Designing a minibinder against a DUF995 domain-containing protein

A site made of β-strand, loops and a short stretch of helix poses a mixed chemical problem. Backbone groups need hydrogen-bond partners, nonpolar surfaces need covering, and charged side chains need compensation for any water they lose. Such a site was the target here, on a DUF995 domain-containing protein from Roseobacteraceae, of which the sequence below may be a single domain. Nothing was measured: the structures and effects on binding are a prediction model's estimates, presumed to be reasonable.

Target sequence: MIATFTAAFFATSALAEKKPKGAKPTDPQQIASLYAGKTSHWNNGGFAYWGPGGEYQGLNKTGDAIGVGKWYVTNRGKLCHESKWYWEEGGVAKSDDGTWCWDFVTAPDGVVWERFQEDKKNWYRHSAEKQRNGNTQKKKLASMRAKFGI

Starting binder, 63 residues: VTLEVERDGQRLVITESPEEDEVRIYPGREPPPPGSSRARVRLSAPRSALSRALRAVLRRLLR

This is the structural model for those sequences.
Amino acid sequence: MIATFTAAFFATSALAEKKPKGAKPTDPQQIASLYAGKTSHWNNGGFAYWGPGGEYQGLNKTGDAIGVGKWYVTNRGKLCHESKWYWEEGGVAKSDDGTWCWDFVTAPDGVVWERFQEDKKNWYRHSAEKQRNGNTQKKKLASMRAKFGI
Amino acid sequence: VTLEVERDGQRLVITESPEEDEVRIYPGREPPPPGSSRARVRLSAPRSALSRALRAVLRRLLR
């Protein structure tokens, strides 16, 4: 949890619900189209840029930790990023890596639902307005990369 | 096994996951060369050696 700070912490602020009945894994190309080239802006958590070329860059809520790596989608309806996170504790640089994933299902009515895997039972309707076109955090990300020499 | 697929101006890198019947699709970093076909597959192994999951993913991508 410490190494997975902000980006993995709170996927959405909407009311959690149970997995919709009859839902099937969302097509990987559809998941990619929801995220590629966009920045996720989570109300209770940081930011994640999903580069159209597969680059992942994340910031925690307080803007003092940065994650960099790659993202992918799967034929099992997953969106994942493999990333290394950098932060400071008492002026000492720290880093750790990992893989964080969301499950996506499409209900019979066509609504897409998501679950951050560490939330286990909490499903939320996908909220497209949290994805903004382009890299909305480009300047902050560049500053943080320079700070950690990455 | 790793596949490179070019489709509609995008390069995808496709690889098998250790998870059962799971295939990962990584978006590509480079644009395709000018004049490239809409779909192009570069295989690291014969098509007959691909798993059923990989073949299914490839089939959907080449539709």
């Amino acid at each position: 949890m410490i190494a997975t700070f902000t980006a993995a912490f709170f996927a959405t602020s909407a009311l959690a619900e149970k997995k919709p009945k009859g839902a099937k894994p969302t097509d990987p190309q559809q998941i990619a189209s929801l995220y590629a080239g966009k920045t996720s802006h989570w109300n209770n958590g940081g930011f994640a840029y999903w580069g159209p070329g597969g680059e992942y860059q994340g910031l925690n809520k307080t803007g003092d930790a940065i994650g960099v790596g790659k993202w992918y989608v799967t034929n099992r309806g997953k969106l994942c990023h493999e990333s290394k996170w950098y932060w400071e504790e008492g002026g000492v640089a720290k880093s750790d890596d990992g893989t964080w994933c969301w499950d996506f299902v499409t209900a019979p009515d066509g609504v897409v639902w998501e679950r951050f895997q560490e939330d286990k039972k909490n499903w939320y309707r996908h909220s497209a307005e949290k994805q903004r076109n382009g890299n909305t955090q480009k300047k902050k990300l560049a500053s943080m990369r320079a700070k950690f020499g990455i | 096994v790793t596949l490179e697929v070019e489709r509609d101006g995008q390069r995808l890198v496709i690889t098998e996951s250790p998870e059962e019947d799971e295939v990962r699709i990584y978006p590509g970093r480079e644009p395709p060369p000018p004049g490239s076909s809409r779909a192009r597959v570069r295989l690291s192994a014969p098509r007959s050696a691909l798993s059923r999951a990989l073949r299914a993913v490839l089939r959907r991508l080449l539709r």

In the starting model, the binder's third strand lay along the target's, with backbone hydrogen bonds from binder Val23 to target Asn75 and from binder Ile25 to target Val73. The preceding binder loop met target Thr74, Asn75, Arg76 and Lys78, while the binder's helix reached target Asp27, Gln29 and Asn75. Each trial made changes to the binder and was compared with the running best, initially this design.

Trial 1. Changing glutamate 20 to proline was predicted to improve binding. This loop residue hydrogen-bonded to target Arg76 through its backbone, a bond that proline preserved, and binder Glu22 gained a hydrogen bond to target Thr74. Proline restricts backbone rotation, so it may have steadied the loop in a suitable shape. The change was carried forward.

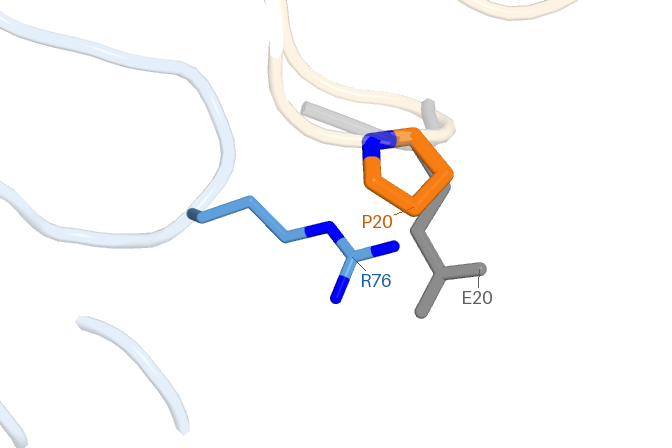
Glutamate 20 to proline beside target Arg76, with the old side chain in gray, the new one in orange and target residues in blue. The close-ups each come from a single predicted structure, whose polar contacts are dashed; the text counts only contacts that most of the models share.

Trial 2. With isoleucine 25 changed to phenylalanine, predicted binding was weaker. Ile25, in the third strand, had rested against target Pro28 while its backbone paired with target Val73. The variant could not be placed reliably on the target. A plausible inference is that an aromatic ring was too bulky to fit where the strands met. Isoleucine stayed.

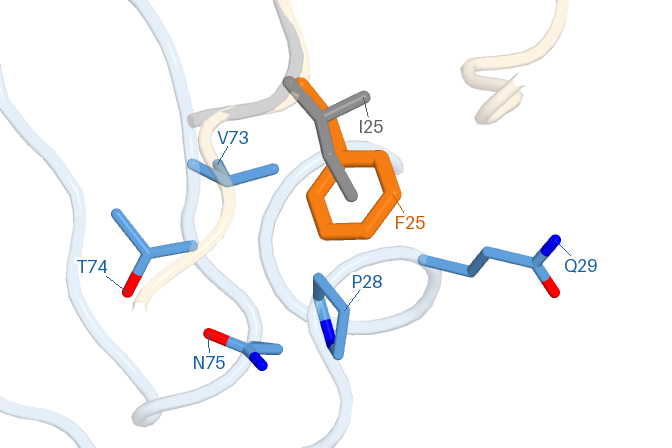
Isoleucine 25 to phenylalanine, with target Pro28, Gln29, Val73, Thr74 and Asn75.

Trial 3. Aspartate 21 to glycine and arginine 29 to proline together improved the modelled interface. Gly21 kept the backbone hydrogen bond to target Asn75, and Pro29, in the loop after the third strand, only grazed target Gly53, as arginine had. Binder Glu19 gained a salt bridge to target Lys78, while Glu22 lost its bond to Thr74. Glycine permits unusual turns and proline stiffens loops, so either might have helped. Both were kept.

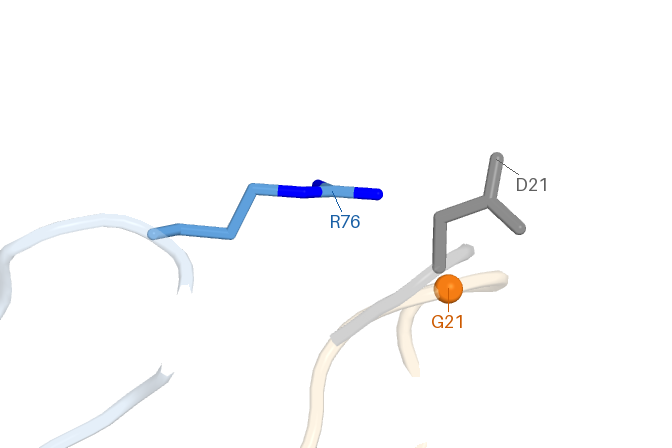
Aspartate 21 to glycine, near target Arg76.

Trial 4. Valine 5 to isoleucine, isoleucine 14 to leucine, glycine 28 to methionine and proline 34 to aspartate gave a design superior by the score. Positions 5 and 14, in the first two strands, and loop position 34 had no lasting contact with the target. Gly28 had brushed target Pro52 and Gly53, whereas methionine brushed only Gly53. Binder Glu22 regained its bond to Thr74, but these small shifts did not clearly explain the gain. All four changes joined the running best.

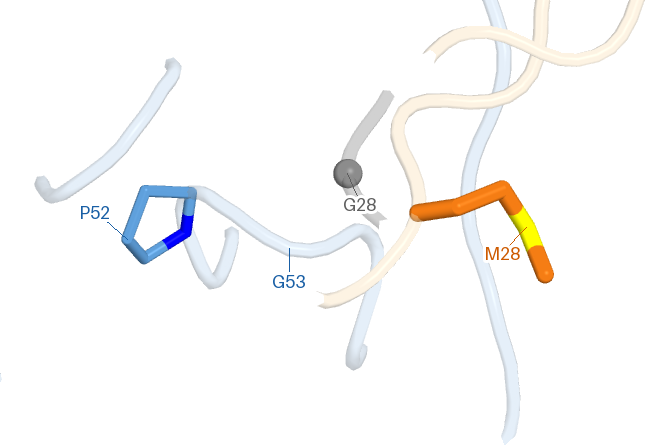
Glycine 28 to methionine, beside target Pro52 and Gly53.

Trial 5. Predicted binding was stronger after changing leucine 3 to valine, threonine 15 to valine and glutamate 16 to aspartate. All lay in the first two strands, without persistent target contacts before or after, and binder Glu19 even lost its salt bridge to Lys78. Valine suits β-strands, so the benefit may have arisen within the binder's own sheet. The three were retained.

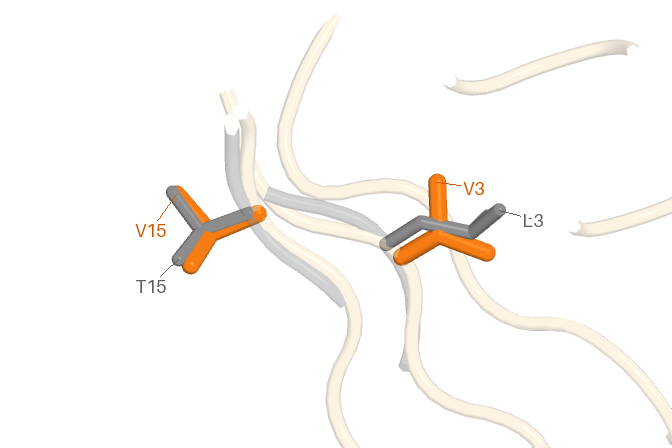
Leucine 3 to valine and threonine 15 to valine, with no target residue near enough to draw.

Trial 6. Proline 20 to aspartate, glycine 21 to aspartate, proline 27 to phenylalanine and proline 29 to arginine were predicted to impair binding greatly. Positions 20 and 21 lost their backbone hydrogen bonds to target Arg76 and Asn75, and binder Glu22 lost its bond to Thr74. Pro27, in the third strand, had lain against target Gly54 and Trp71; phenylalanine kept Trp71 but exchanged Gly54 for Ala32 and Val73. Arg29 only skimmed Pro52 and Gly53, whereas Pro29 had by then settled against Gly53. With both ends of the strand disturbed, no single change could be blamed. The set was discarded.

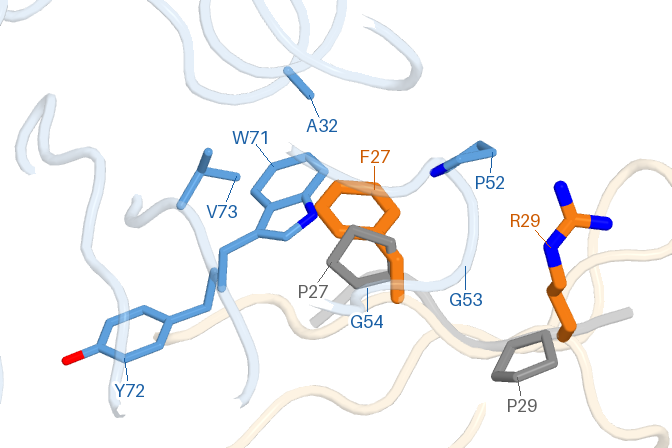
Proline 27 to phenylalanine and proline 29 to arginine, among target residues including Ala32, Gly53, Gly54, Trp71 and Val73.

Trial 7. When leucine 12 was changed to histidine, arginine 24 to tyrosine and methionine 28 to tyrosine, the modelled interface deteriorated sharply. No dependable arrangement of the complex emerged. Leu12, in the second strand, and Met28 had only lightly touched target Gln29 and Gly53, respectively. Arg24, in the third strand, had packed against and hydrogen-bonded to target Tyr72 and formed a salt bridge with Glu82. Tyrosine lacks that positive charge, making this change a likely but unproven cause. None was kept.

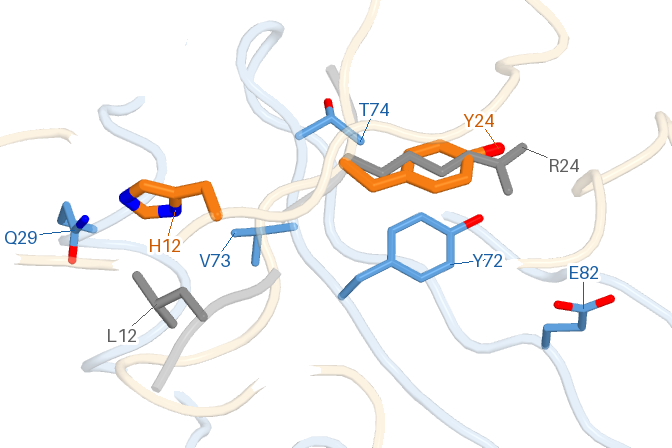
Arginine 24 to tyrosine and leucine 12 to histidine, with target residues including Gln29, Tyr72 and Glu82.

Trial 8. Valine 15 to threonine, glycine 21 to aspartate, methionine 28 to glycine and aspartate 34 to proline yielded a design far inferior by the score. Its position on the target was uncertain. Of the replaced residues, Gly21 had bonded to target Asn75 and Met28 had grazed Gly53. Every change restored a starting residue, and aspartate had originally made the same bond as Gly21, so the contacts did not explain the result. The value of these residues probably depended on the surrounding sequence. The running best stood.

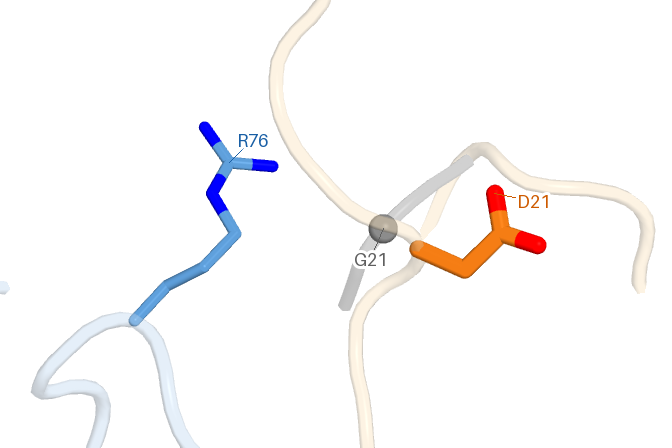
Glycine 21 to aspartate, near target Arg76.

Trial 9. Predicted binding was much weaker with proline 20 changed to arginine, glutamate 22 to aspartate and leucine 61 to methionine. Arg20 lost the backbone bond to target Arg76, perhaps through charge repulsion or a looser loop. Asp22 still lay against Thr74 and Arg76, but lost the hydrogen bond to Thr74 and the salt bridge to Lys78. Being one methylene shorter, it may have lacked the reach. In the helix, Met61 covered target Gln29 as leucine had. The changes were dropped.

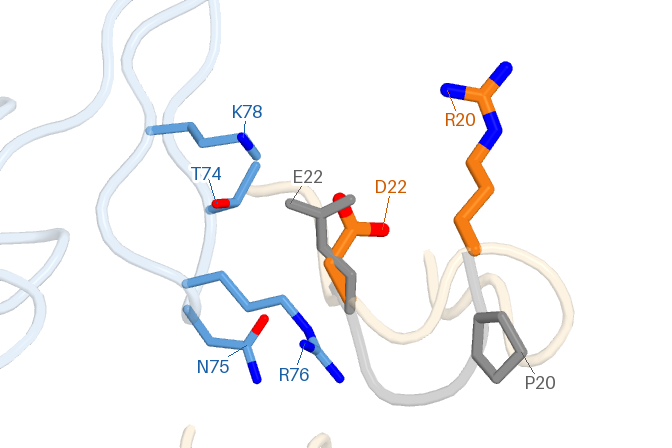
Glutamate 22 to aspartate and proline 20 to arginine, with target Thr74, Asn75, Arg76 and Lys78.

Trial 10. Changing glutamate 30 to proline left predicted binding essentially unchanged. Neither residue at this loop position engaged the target consistently, so any stiffening apparently mattered little to the interface. Glutamate remained.

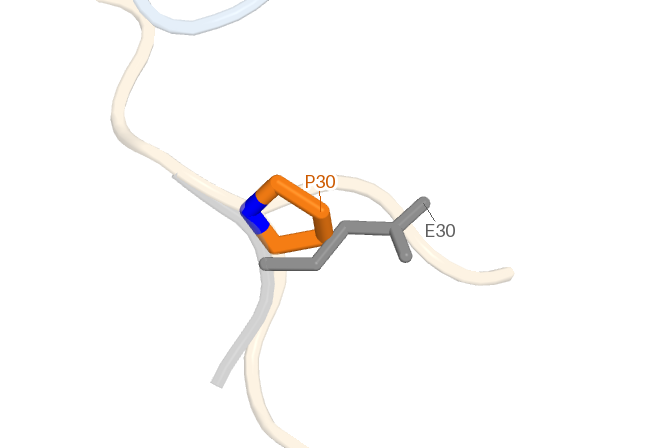
Glutamate 30 to proline, with no target residue within drawing range.

Trial 11. Arginine 24 to leucine, proline 27 to valine, proline 29 to phenylalanine and valine 57 to glutamine made the modelled interface deteriorate severely. Leu24 still packed against target Tyr72 but could supply neither the hydrogen bond to it nor the salt bridge to Glu82. Binder Tyr26 also lost its hydrogen bond to Glu82. Val27 left Gly54 and Trp71 for Ala32, while Phe29 traded Gly53 for packing on Ala36 and a backbone bond to Pro52. In the helix, Val57 had rested on Asn75, but glutamine merely brushed it and Pro28. The new contacts evidently did not offset the losses, and the set was rejected.

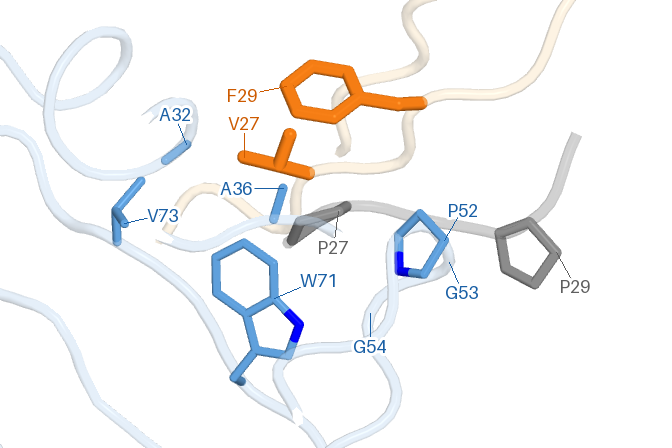
Proline 27 to valine and proline 29 to phenylalanine, with target residues including Ala32, Ala36, Pro52, Gly54 and Trp71.

Trial 12. Aspartate 8 to glycine, proline 31 to threonine, alanine 56 to arginine and valine 57 to threonine were predicted to improve binding. Loop positions 8 and 31 and helix position 56 made no sustained target contact in either design. Thr57 touched target Asn75 more lightly than valine had, and binder Glu22 lost its bond to Thr74. The contacts therefore offered no explanation, though effects on the binder's fold were possible. All four were carried forward.

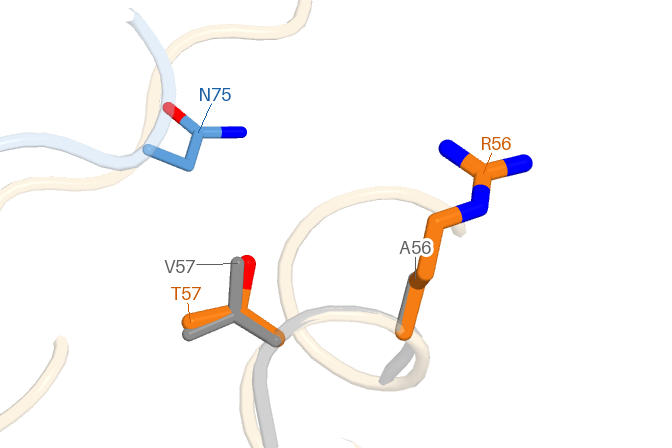
Valine 57 to threonine and alanine 56 to arginine, near target Asn75.

Trial 13. After glutamate 19 was changed to lysine, glutamate 22 to aspartate, proline 27 to aspartate and methionine 28 to glutamine, predicted binding was far weaker. The model found no convincing placement. In the running best, both glutamates formed salt bridges with target Lys78; lysine reversed one charge and aspartate shortened the other's reach. Asp27 put a charge where proline had covered Gly54 and Trp71, while Met28 had only skirted Pro52 and Gly53. Several penalties may have added up, and nothing was retained.

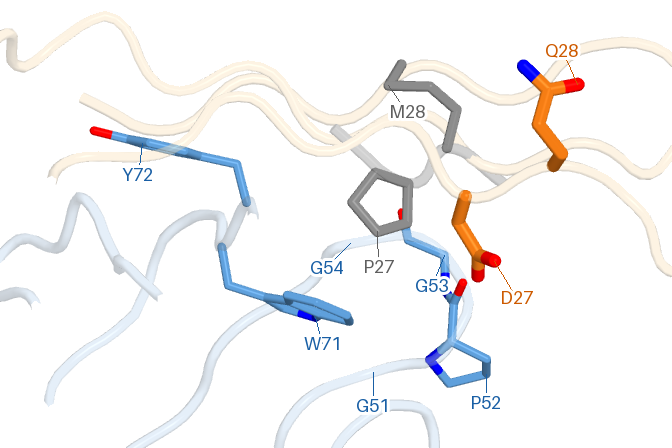
Methionine 28 to glutamine and proline 27 to aspartate, overlaid on the earlier design's pose, with target residues including Pro52, Gly53, Gly54 and Trp71.

Trial 14. Glutamate 22 to proline with leucine 61 to phenylalanine was predicted to impair binding severely. No reliable complex was obtained. Glu22 had lain across target Thr74, Arg76 and Lys78, and Leu61 against Gln29. Proline removed the charge paired with Lys78 and may also have distorted the entry to the third strand, though the larger ring at 61 could have contributed. Neither change was adopted.

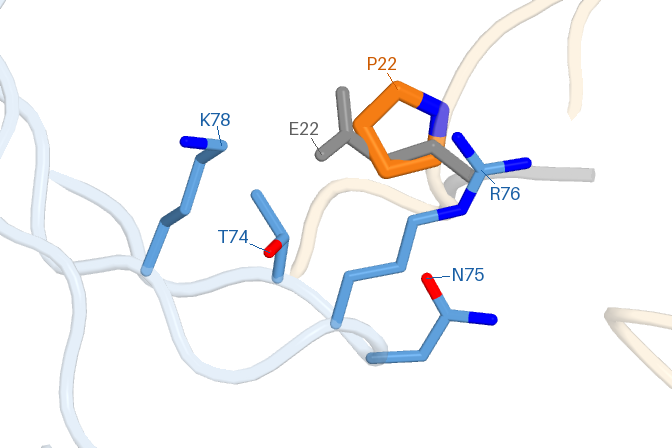
Glutamate 22 to proline, with target Thr74, Asn75, Arg76 and Lys78.

Trial 15. Isoleucine 25 to tyrosine and tyrosine 26 to isoleucine produced a design greatly inferior by the score. The binder had no well-defined place on the target. Ile25 had fitted against target Pro28 and Val73, and tyrosine probably crowded that space, as inferred for phenylalanine. Tyr26 had packed on target Tyr72 and hydrogen-bonded to Glu82, and isoleucine offered neither its ring nor its hydroxyl. The original order was kept.

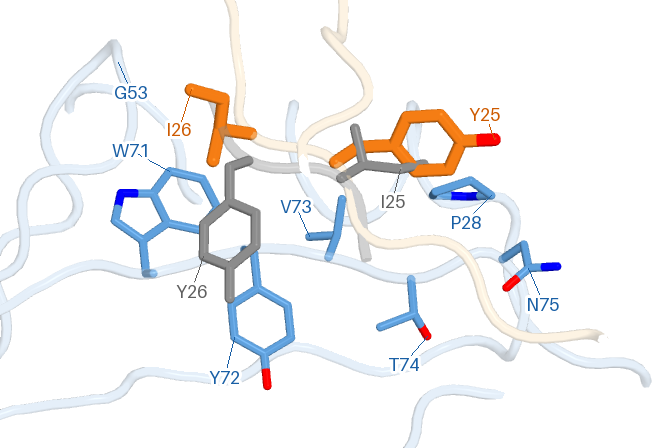
Isoleucine 25 to tyrosine and tyrosine 26 to isoleucine, with target residues including Pro28, Trp71, Tyr72 and Val73.

Trial 16. The modelled interface deteriorated greatly with glutamate 22 changed to glutamine, proline 27 to lysine, threonine 57 to valine and leucine 61 to phenylalanine. Gln22 kept the packing on target Thr74, Arg76 and Lys78 and hydrogen-bonded to Thr74, but, being neutral, lost the salt bridge. Lys27 retained Trp71 while exchanging Gly54 for Ala36. Val57 restored packing on Asn75, and Phe61 still covered Gln29, so positions 22 and 27 were the likelier causes. The running best was unchanged.

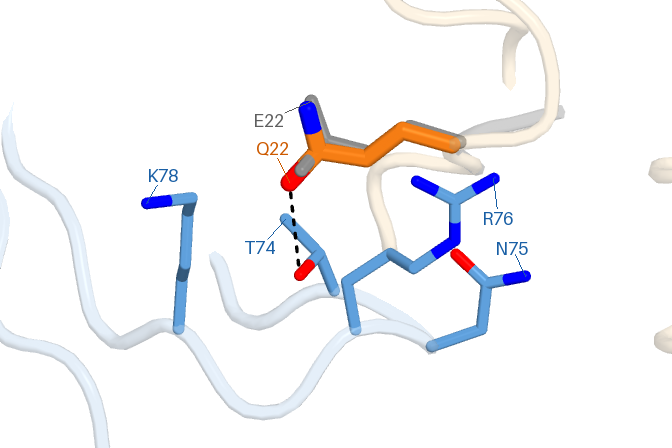
Glutamate 22 to glutamine, with target Thr74, Asn75, Arg76 and Lys78.

The best design overall came from trial 12 and included the changes from trials 1, 3, 4 and 5. Its predicted binding was far stronger than the starting design's, and its interface was modelled with confidence.

Final binder: VTVEIERGGQRLVLVDSPEPGEVRIYPMPETPPDGSSRARVRLSAPRSALSRALRRTLRRLLR

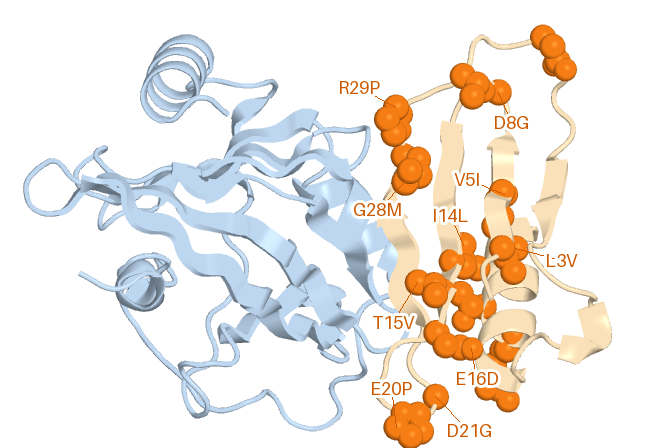
The whole final complex, with the target in pale blue, the binder in pale orange and side chains that differ from the start as orange spheres.

For this target, the predictions favored a binder strand paired through the backbones of Val23 and Ile25 with target Asn75 and Val73. Position 25 suited a branched aliphatic side chain against target Pro28. Binder Arg24 and Tyr26 combined packing on target Tyr72 with polar bonds to Glu82, and compact Pro27 covered target Gly54 and Trp71. In the preceding loop, the predictions favored Pro20 and Gly21, whose backbones bonded to target Arg76 and Asn75, and a long acidic side chain at 22 for Lys78, joined in the final model by Glu19. From the helix, Arg60 paired with target Asp27 and Leu61 covered Gln29, although Arg60 was never varied.

The predictions argued against aromatic rings at 25, shortening or neutralizing Glu22, removing the charge at 24, and replacing Tyr26 or Pro27. Of these, only phenylalanine at 25 was tested alone, so the rest remained inferences from combined changes. The predicted gains came while the central strand was left intact and the loops and supporting structure around it were adjusted.